# Binder edits against a chalcone isomerase family protein

The target is a chalcone isomerase family protein from Betaproteobacteria.

Target sequence: MKRWRLIPILLALVAGNVLALPDPVRAGRADWREWGSGEMTWFGFALYRATLWVSGQDDGVLREGVPLALALEYRRDIPGERIVRASVDEMRKLGATEAQLQGWEAEMRRVFPDVKKGDVLTGVLLPGQGARFFHQNRLLGDVTDAAFARTFFAIWLDPKTSAPDVRLALLRLKAD

Starting minibinder sequence: DEELRQKAKEIVANAPDKDFISEIEKLLREAPEDSPLANEIMVISGPDVSVKSTREELAKLLA

In silico complex, binder last:
């Protein structure tokens, strides 16, 4: 399985992590830090680079119930409709019911834009509350549903993810 | 893009399910890097869903 290595220039940008998160997200909490990053590919072609951000101390342990941010820097133009459809399909694989997906699809269609190459979409997991989405620094909207937020972030972070190499990179885990 | 469209139509119509995804991958590796049609084919085919569903979606795109 082909893996993308992080570019040394990106590691130097970790010291300036403030530039990678939306300004409103940083203003809400002062202690955001990059946890991990990986490349999502289809057929070996880059789709986006994903970066997981965590609020709190970095003691090497990622705890449940803390705020997270997932920043996706897109390498391709993708219609928002396709982002929604892909998200619905992945959430279904992770056990979402059709009743949940019907409502969640409507929320994602309201919030998710078309993206162009170079665009950054950022999702913020607000534990017990929901998810907040940004395009660059612009607030796209909230989905105030804790089950949605858990299931949406599970697309990348659950052990049953369709993209296990990305999950390992985001979570600082070793392949088994 | 017209040559790419015709090749994609042939794969959709004729490729056995066991070969379908690999034929799409081969097509995409031969396609121009900036092709809008190639990008749409990749976006439809990339999700890990059934070949039957992917074939149906591509047929709609290429119609």
């Amino acid at each position: 399985m082909k893996r993308w290595r992080l570019i040394p220039i990106l590691l130097a940008l970790v010291a300036g992590n403030v530039l990678a998160l939306p300004d409103p997200v940083r203003a809400g909490r002062a202690d955001w830090r990059e946890w991990g990053s990986g490349e999502m590919t289809w057929f070996g072609f880059a789709l986006y680079r994903a970066t997981l951000w965590v609020s709190g101390q970095d003691d090497g342990v990622l705890r449940e119930g803390v705020p997270l941010a997932l920043a996706l820097e897109y390498r391709r133009d993708i219609p928002g409709e396709r982002i929604v459809r892909a998200s619905v399909d992945e959430m279904r694989k992770l056990g979402a019911t059709e009743a949940q997906l019907q409502g969640w699809e409507a929320e994602m269609r309201r919030v998710f834009p078309d993206v162009k190459k170079g665009d950054v979409l950022t999702g913020v997991l607000l534990p017990g509350q929901g998810a907040r989405f940004f395009h660059q620094n612009r607030l796209l909207g909230d989905v105030t549903d804790a089950a949605f937020a858990r299931t949406f972030f599970a697309i990348w972070l659950d052990p049953k993810t369709s993209a296990p190499d990305v999950r390992l990179a985001l979570l600082r885990l070793k392949a088994d | 893009d017209e040559e790419l469209r015709q090749k994609a139509k042939e794969i959709v119509a004729n490729a056995p399910d066991k070969d379908f995804i690999s034929e799409i991958e081969k097509l995409l590796r031969e396609a121009p890097e900036d092709s809008p049609l190639a990008n749409e084919i990749m976006v439809i085919s990339g999700p890990d869903v059934s070949v039957k569903s992917t074939r149906e979606e591509l047929a709609k795109l290429l119609a």

All structures and binding changes here are computed by a prediction model rather than measured.

## Helix 2 and the aromatic patch

What does I21W/L28E, a pair of edits in the binder's helix 2, do to the starting design? Predicted affinity falls. At the start, binder Ile21 lies against target Phe43, and binder Leu28 against target Phe43 and Phe45. The model cannot place the edited binder reliably. Tryptophan may be too bulky, or glutamate too polar beside the aromatic rings, but the two effects cannot be separated. The starting design remains the current lead.

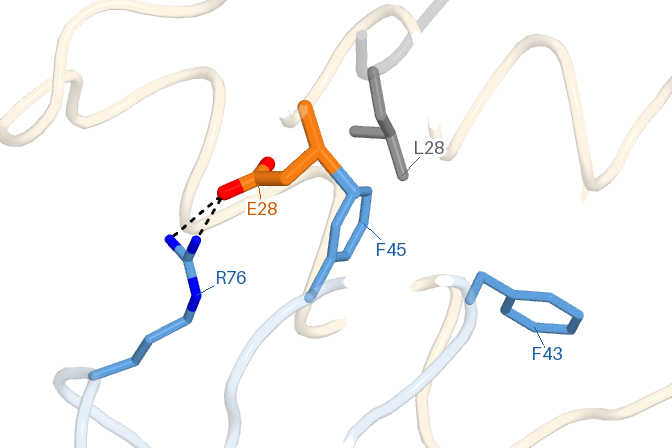
L28E is shown with target Phe43, Phe45 and Arg76, with the old side chain in gray, the new one in orange and the target's residues in blue. In every panel, a dashed line is a polar contact in that particular model; only those that persist from model to model count as bonds in the text.

How does R29L/E57Q, in helices 2 and 4, compare? It comes out behind in the prediction. In the current lead, binder Arg29 hydrogen-bonds to the backbone of target Phe43, while binder Glu57 forms salt bridges with target Arg82 and Arg85. A leucine side chain cannot donate that bond, and glutamine has no charge to offer the arginines. Either could matter, although the candidate gives no dependable structure to check.

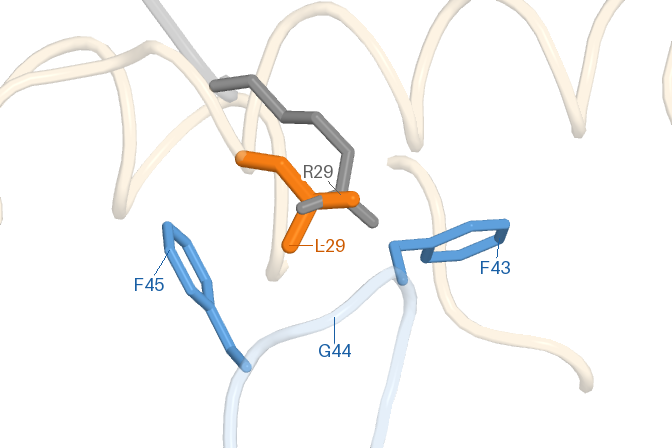
R29L is shown beside target Phe43, Gly44 and Phe45.

## Helix 3 and the adjoining loop

What happens with N39Y in helix 3? Predicted binding is weaker. Binder Asn39 hydrogen-bonds to target Arg76 and to the backbone of target Asp77, whereas with tyrosine the binder's placement is uncertain. The short amide probably suits this target loop, where a long aromatic side chain could not put a polar group in the same spot.

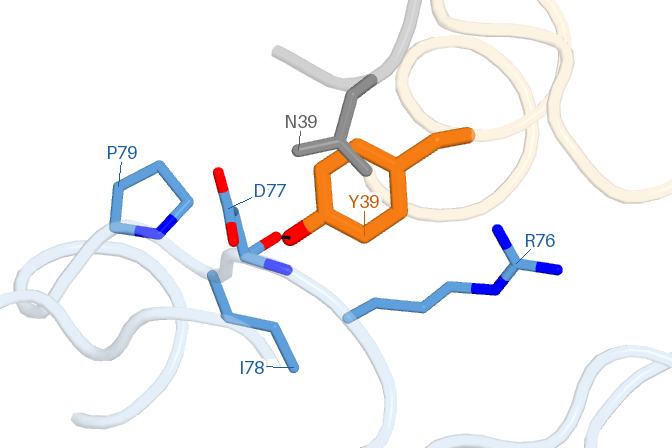
N39Y appears with target Arg76, Asp77, Ile78 and Pro79.

How does V43S, one helical turn further along, fare? It brings a predicted loss. Binder Val43 rests against target Ile78 and Arg82, and the serine candidate has no trustworthy docked arrangement. Serine is smaller and more polar, so it likely gives up nonpolar contact with the isoleucine and the hydrocarbon stem of the arginine.

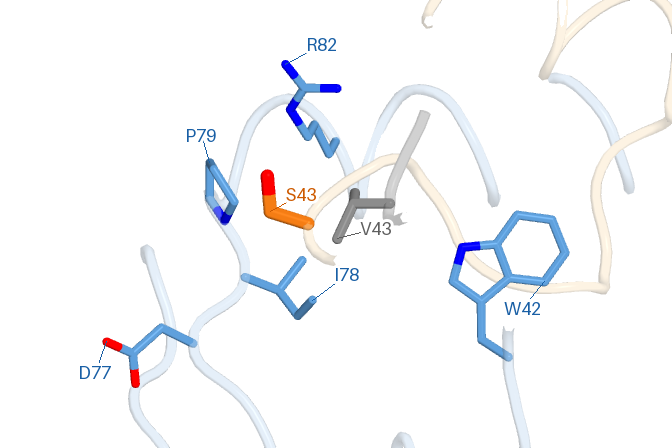
V43S is drawn among target Trp42, Asp77, Ile78, Pro79 and Arg82.

What does D48E do in the loop after helix 3? Predicted affinity is essentially unchanged. The backbone hydrogen bond between binder Asp48 and target Lys93 disappears, and Glu48 finds no consistent partner. Binder Val49 also leaves target Asp89. These loop contacts seem to contribute little in this arrangement, and the starting design stays the current lead.

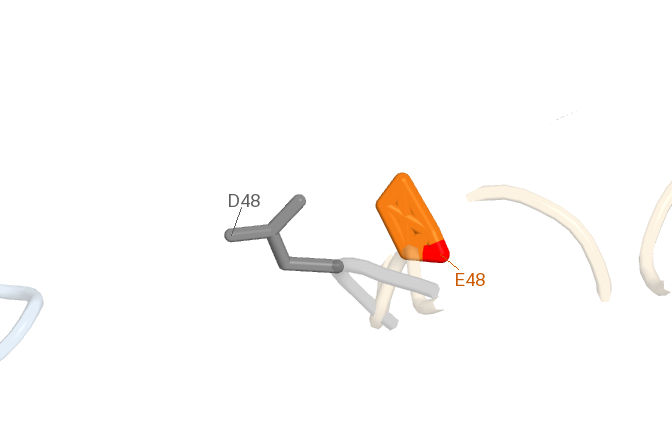
D48E is shown with the old binder laid onto the new pose and no target residue near enough to draw.

What follows from P47L, at the end of helix 3? Predicted affinity rises sharply. Binder Pro47 touches target Trp42, but Leu47 sits against target Ile78, Arg82 and Ala86, and the whole binder shifts. Binder Ile21 and Ile24 now reach target Trp42, and binder Met42 reaches target Phe45. In exchange, binder Leu28 and Ser45 leave target Phe43, and binder Asp48 loses its bond to target Lys93.

Leucine plausibly anchors the helix on a nonpolar patch, though the gain may owe as much to the new seating as to the side chain itself. This candidate becomes the current lead.

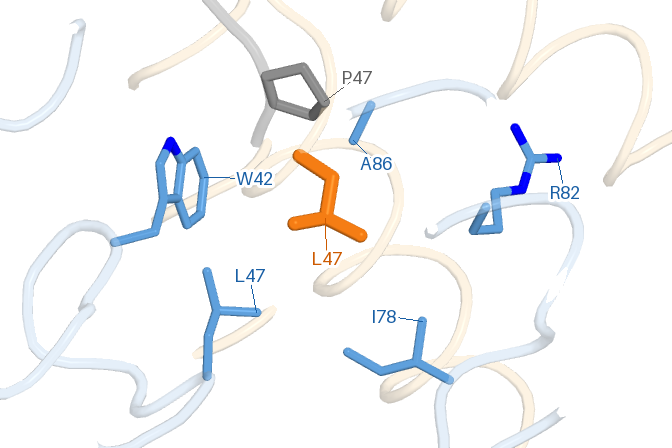
P47L is shown with target Trp42, Leu47, Ile78, Arg82 and Ala86.

How does this lead respond to V49P in the loop? The modelled interface deteriorates badly. Binder Val49 contacts target Asp89 and Lys93, while Pro49 only grazes the lysine. Further away, binder Ile24 loses target Trp42, binder Met42 loses target Leu47, and a backbone hydrogen bond between binder Ser45 and target Trp42 breaks. Proline restricts the backbone, and in this particular sequence it may hold the loop in a shape that unsettles the rest of the interface. The current lead keeps Val49.

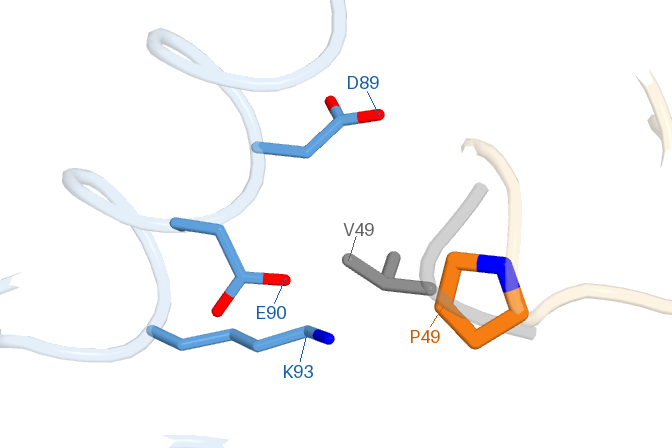
V49P appears beside target Asp89, Glu90 and Lys93.

Where does M42I, within helix 3, leave the design? It comes out ahead in the prediction. Binder Met42 touches target Phe45, Leu47 and Arg76, and Ile42 keeps the phenylalanine and the arginine. Binder Leu28 takes over from Ile24 against target Trp42, binder Asn39 settles against target Arg76, and binder Val43 loses target Arg82. The shorter, branched isoleucine has less freedom of movement than methionine and may let its neighbours fit more snugly. M42I joins P47L in the current lead.

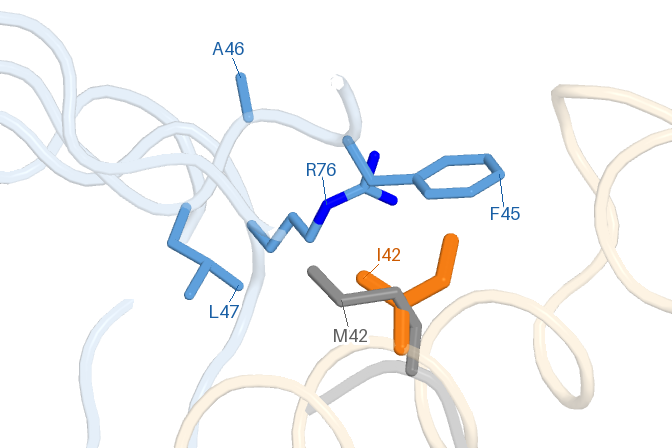
M42I is drawn with target Phe45, Ala46, Leu47 and Arg76.

## The nonpolar faces of helices 2 and 3

What is the effect of E25V in helix 2? Predicted binding is stronger. Binder Glu25 lies against target Phe43 alone, whereas Val25 meets both target Trp42 and Phe43. A carboxylate is costly to shield from water, so a compact nonpolar side chain is probably a better partner for these rings. E25V is carried forward.

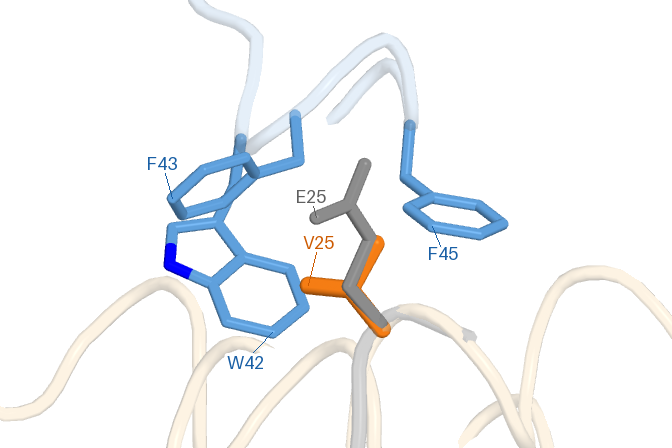
E25V is shown next to target Trp42, Phe43 and Phe45.

What comes of V25M/V43E, with one edit in each helix? The result is a large predicted loss. In the current lead, binder Val25 contacts target Trp42 and Phe43, and binder Val43 contacts target Arg76 and Ile78. After the edits, the model finds no convincing way to dock the binder. Methionine may be too long for its site, and glutamate, despite the nearby arginine, may bury a charge against the isoleucine. Neither edit can be blamed individually, and both valines stay.

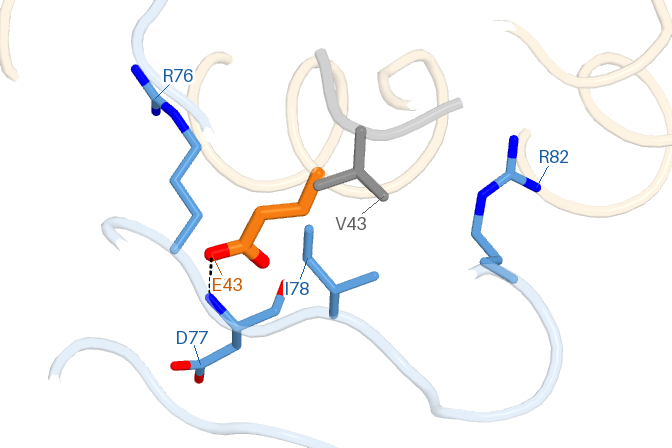
V43E appears among target Arg76, Asp77, Ile78 and Arg82.

## The loop, helix 4 and nearby polar contacts

What does S53A do in helix 4? Predicted affinity holds steady. Binder Ser53 only brushes target Arg85, and Ala53 makes no persistent contact with the target. The hydroxyl appears dispensable at this edge of the interface, and the current lead is unchanged.

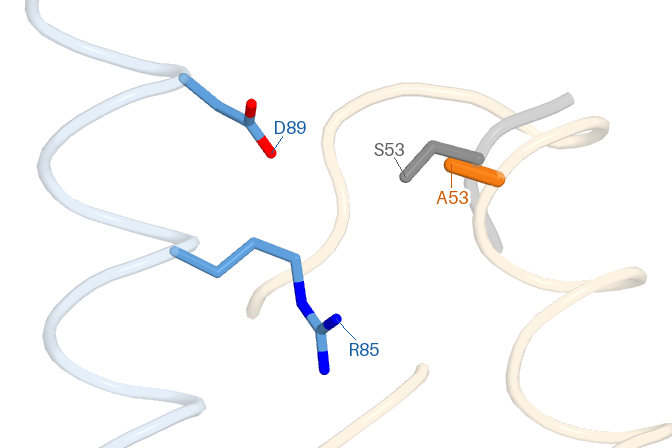
S53A is shown with target Arg85 and Asp89.

How do the loop edits D48E/V49P behave together? The modelled interface improves. In the current lead, binder Asp48 forms a salt bridge with target Arg85. The longer Glu48 pairs with both target Arg82 and Arg85 and lies along the latter, although it too sits near the like charge of target Asp89. Binder Pro49 keeps the valine's contact with target Asp89 but not with Lys93, and binder Leu47 loses target Ile78.

Separately, D48E is neutral and V49P gives a large predicted loss, but those results belong to earlier leads. Proline may orient the glutamate toward the arginines, or the edits adopted in between may have changed what the loop can accept. Both edits enter the current lead, with the credit going to the pair.

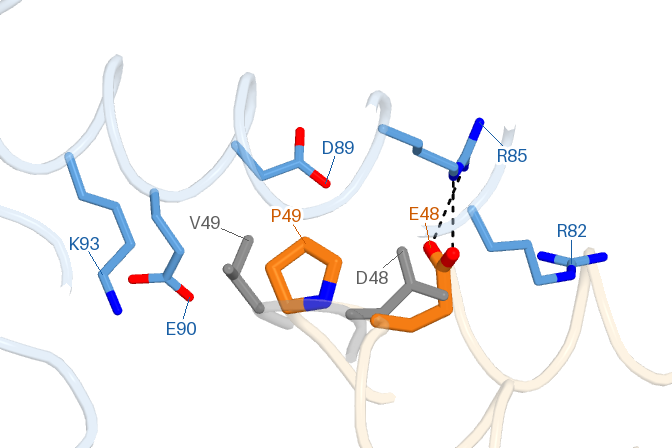
D48E/V49P is drawn with target Arg82, Arg85, Asp89, Glu90 and Lys93.

What about S45A/T54I, in helices 3 and 4? The candidate is about level with the current lead in the prediction. Like Ser45, binder Ala45 rests against target Trp42 and keeps the backbone hydrogen bond with it, which suggests that the hydroxyl is unnecessary. Binder position 54 has no lasting target contact as either threonine or isoleucine. Binder Leu28 loses target Trp42 without an evident net cost. Neither edit is adopted.

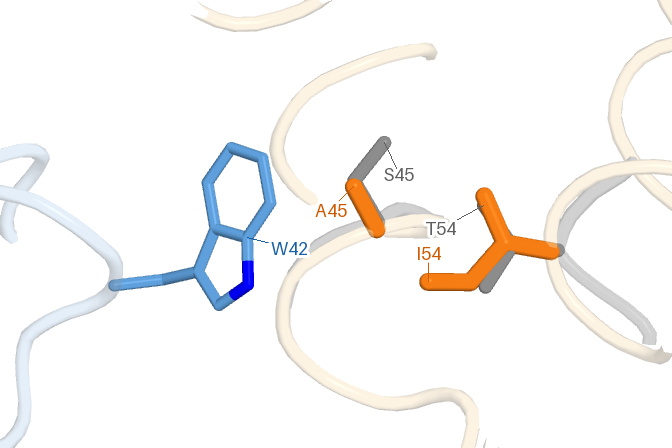
S45A/T54I is shown with target Trp42.

How does N39K/E48W, in helix 3 and the loop, turn out? Predicted affinity falls steeply. The edits remove the amide of binder Asn39, which bonds to target Arg76 and the Asp77 backbone, and the carboxylate of binder Glu48, which pairs with target Arg82 and Arg85. The resulting complex is too uncertain to read. Lysine may be repelled by target Arg76, and tryptophan cannot form salt bridges, but the share of each is unknown. The current lead stands.

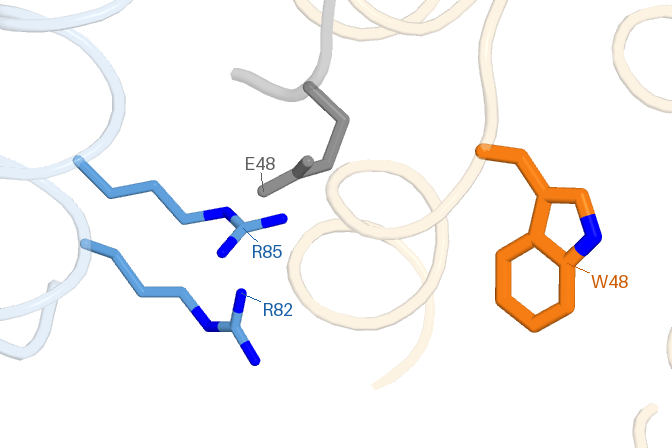
E48W appears with target Arg82 and Arg85, with the candidate laid onto the earlier design's pose.

## Packing around target Ala86 and Trp42

What happens when L47D puts an acid at the end of helix 3? Predicted binding is much weaker. Binder Leu47 nestles against target Arg82 and Ala86. Asp47 still touches the alanine and even forms a salt bridge with the arginine, but it sits close to the negative charge of target Asp89. Binder Val43 loses target Arg76, binder Ser45 loses its backbone hydrogen bond with target Trp42, and binder Glu48 no longer lies along target Arg85. The new salt bridge apparently cannot replace a nonpolar fit, so Leu47 stays.

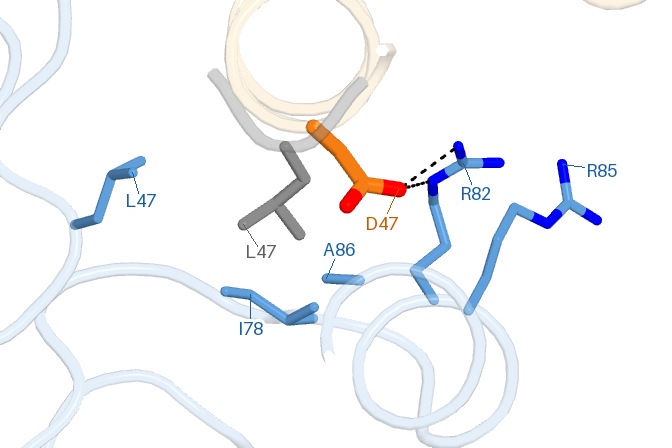
L47D is drawn among target Leu47, Ile78, Arg82, Arg85 and Ala86.

And what happens when L47K puts a base there? This candidate comes out far behind in the prediction. Binder Lys47 keeps target Ala86 but loses target Arg82, which binder Val43 now touches. Repulsion from the arginine may contribute. Since both charges fare poorly, however, the simpler inference is that this site prefers a hydrophobic side chain. The current lead again keeps its leucine.

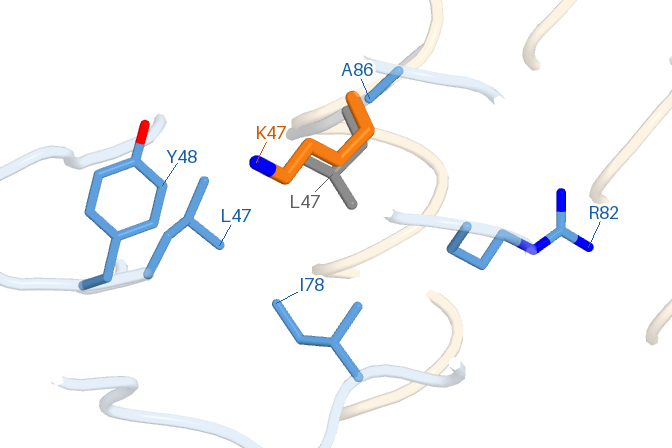
L47K is shown with target Leu47, Tyr48, Ile78, Arg82 and Ala86.

How does S45V in helix 3 compare? The modelled interface deteriorates. Binder Val45 still touches target Trp42 but lacks the backbone hydrogen bond that both serine and alanine allow. Binder Leu28 also loses that tryptophan, though it does so in the neutral S45A/T54I candidate too. The likelier cause is therefore that valine's branched side chain crowds the close approach needed for the bond. Ser45 is retained.

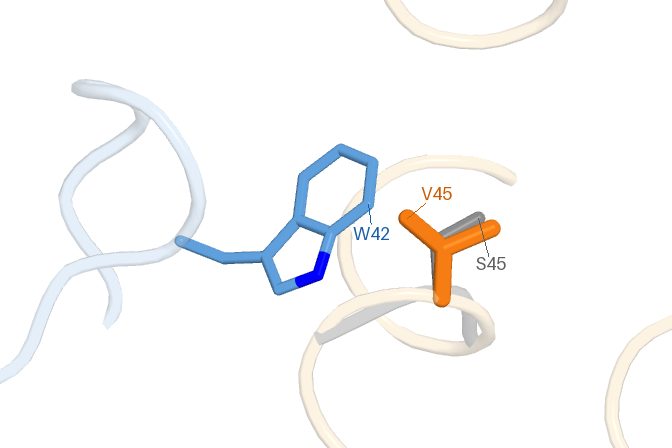
S45V appears beside target Trp42.

What does I21Y/I44M, in helices 2 and 3, bring? It gives a predicted loss. Binder Tyr21 touches target Trp42 and Phe43, and binder Met44 touches target Arg82, just as the isoleucines do. Binder Ile24 even regains target Trp42, and binder Leu47 regains target Ile78. The contacts do not explain this outcome, and neither edit is kept.

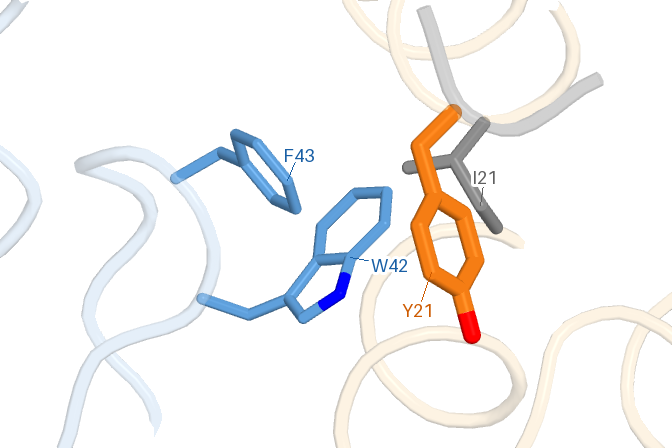
I21Y is shown with target Trp42 and Phe43.

## The whole interface

The best design overall carries E25V/M42I/P47L/D48E/V49P. Its predicted binding is far stronger than that of the starting design, and the model is confident in its interface.

Final sequence: DEELRQKAKEIVANAPDKDFISEIVKLLREAPEDSPLANEIIVISGLEPSVKSTREELAKLLA

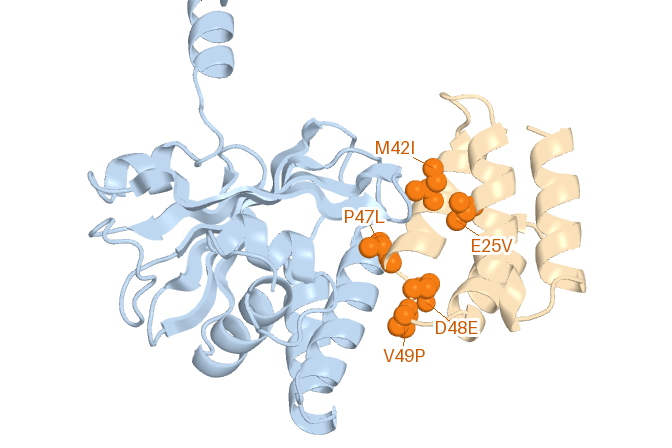
The whole final complex is shown with the target in pale blue, the binder in pale orange and the side chains that differ from the start as orange spheres.

The predictions favor a binder that covers the target's aromatic patch of Trp42, Phe43 and Phe45 with aliphatic side chains, here binder Ile21, Val25, Leu28 and Ile42. Beside them, binder position 45 does best with a small residue, serine or alanine, that preserves the backbone hydrogen bond with target Trp42. Binder Val43, Ile44 and Leu47 extend the nonpolar surface across target Arg76, Ile78, Arg82 and Ala86. The clearest preference is for leucine at binder position 47, where proline, aspartate and lysine all give much weaker predicted binding.

Around this core, the predictions favor a short amide at binder position 39 for target Arg76 and the Asp77 backbone, and glutamates at binder positions 48 and 57 for target Arg82 and Arg85. Support for binder Glu48 comes in combination with Pro49, and support for Glu57 rests on its contacts and a paired edit. The binder changes to avoid, by these predictions, are a charge at position 47, a polar residue at 43, a bulky ring at 39, a branched side chain at 45, and proline at 49 without the accompanying edits.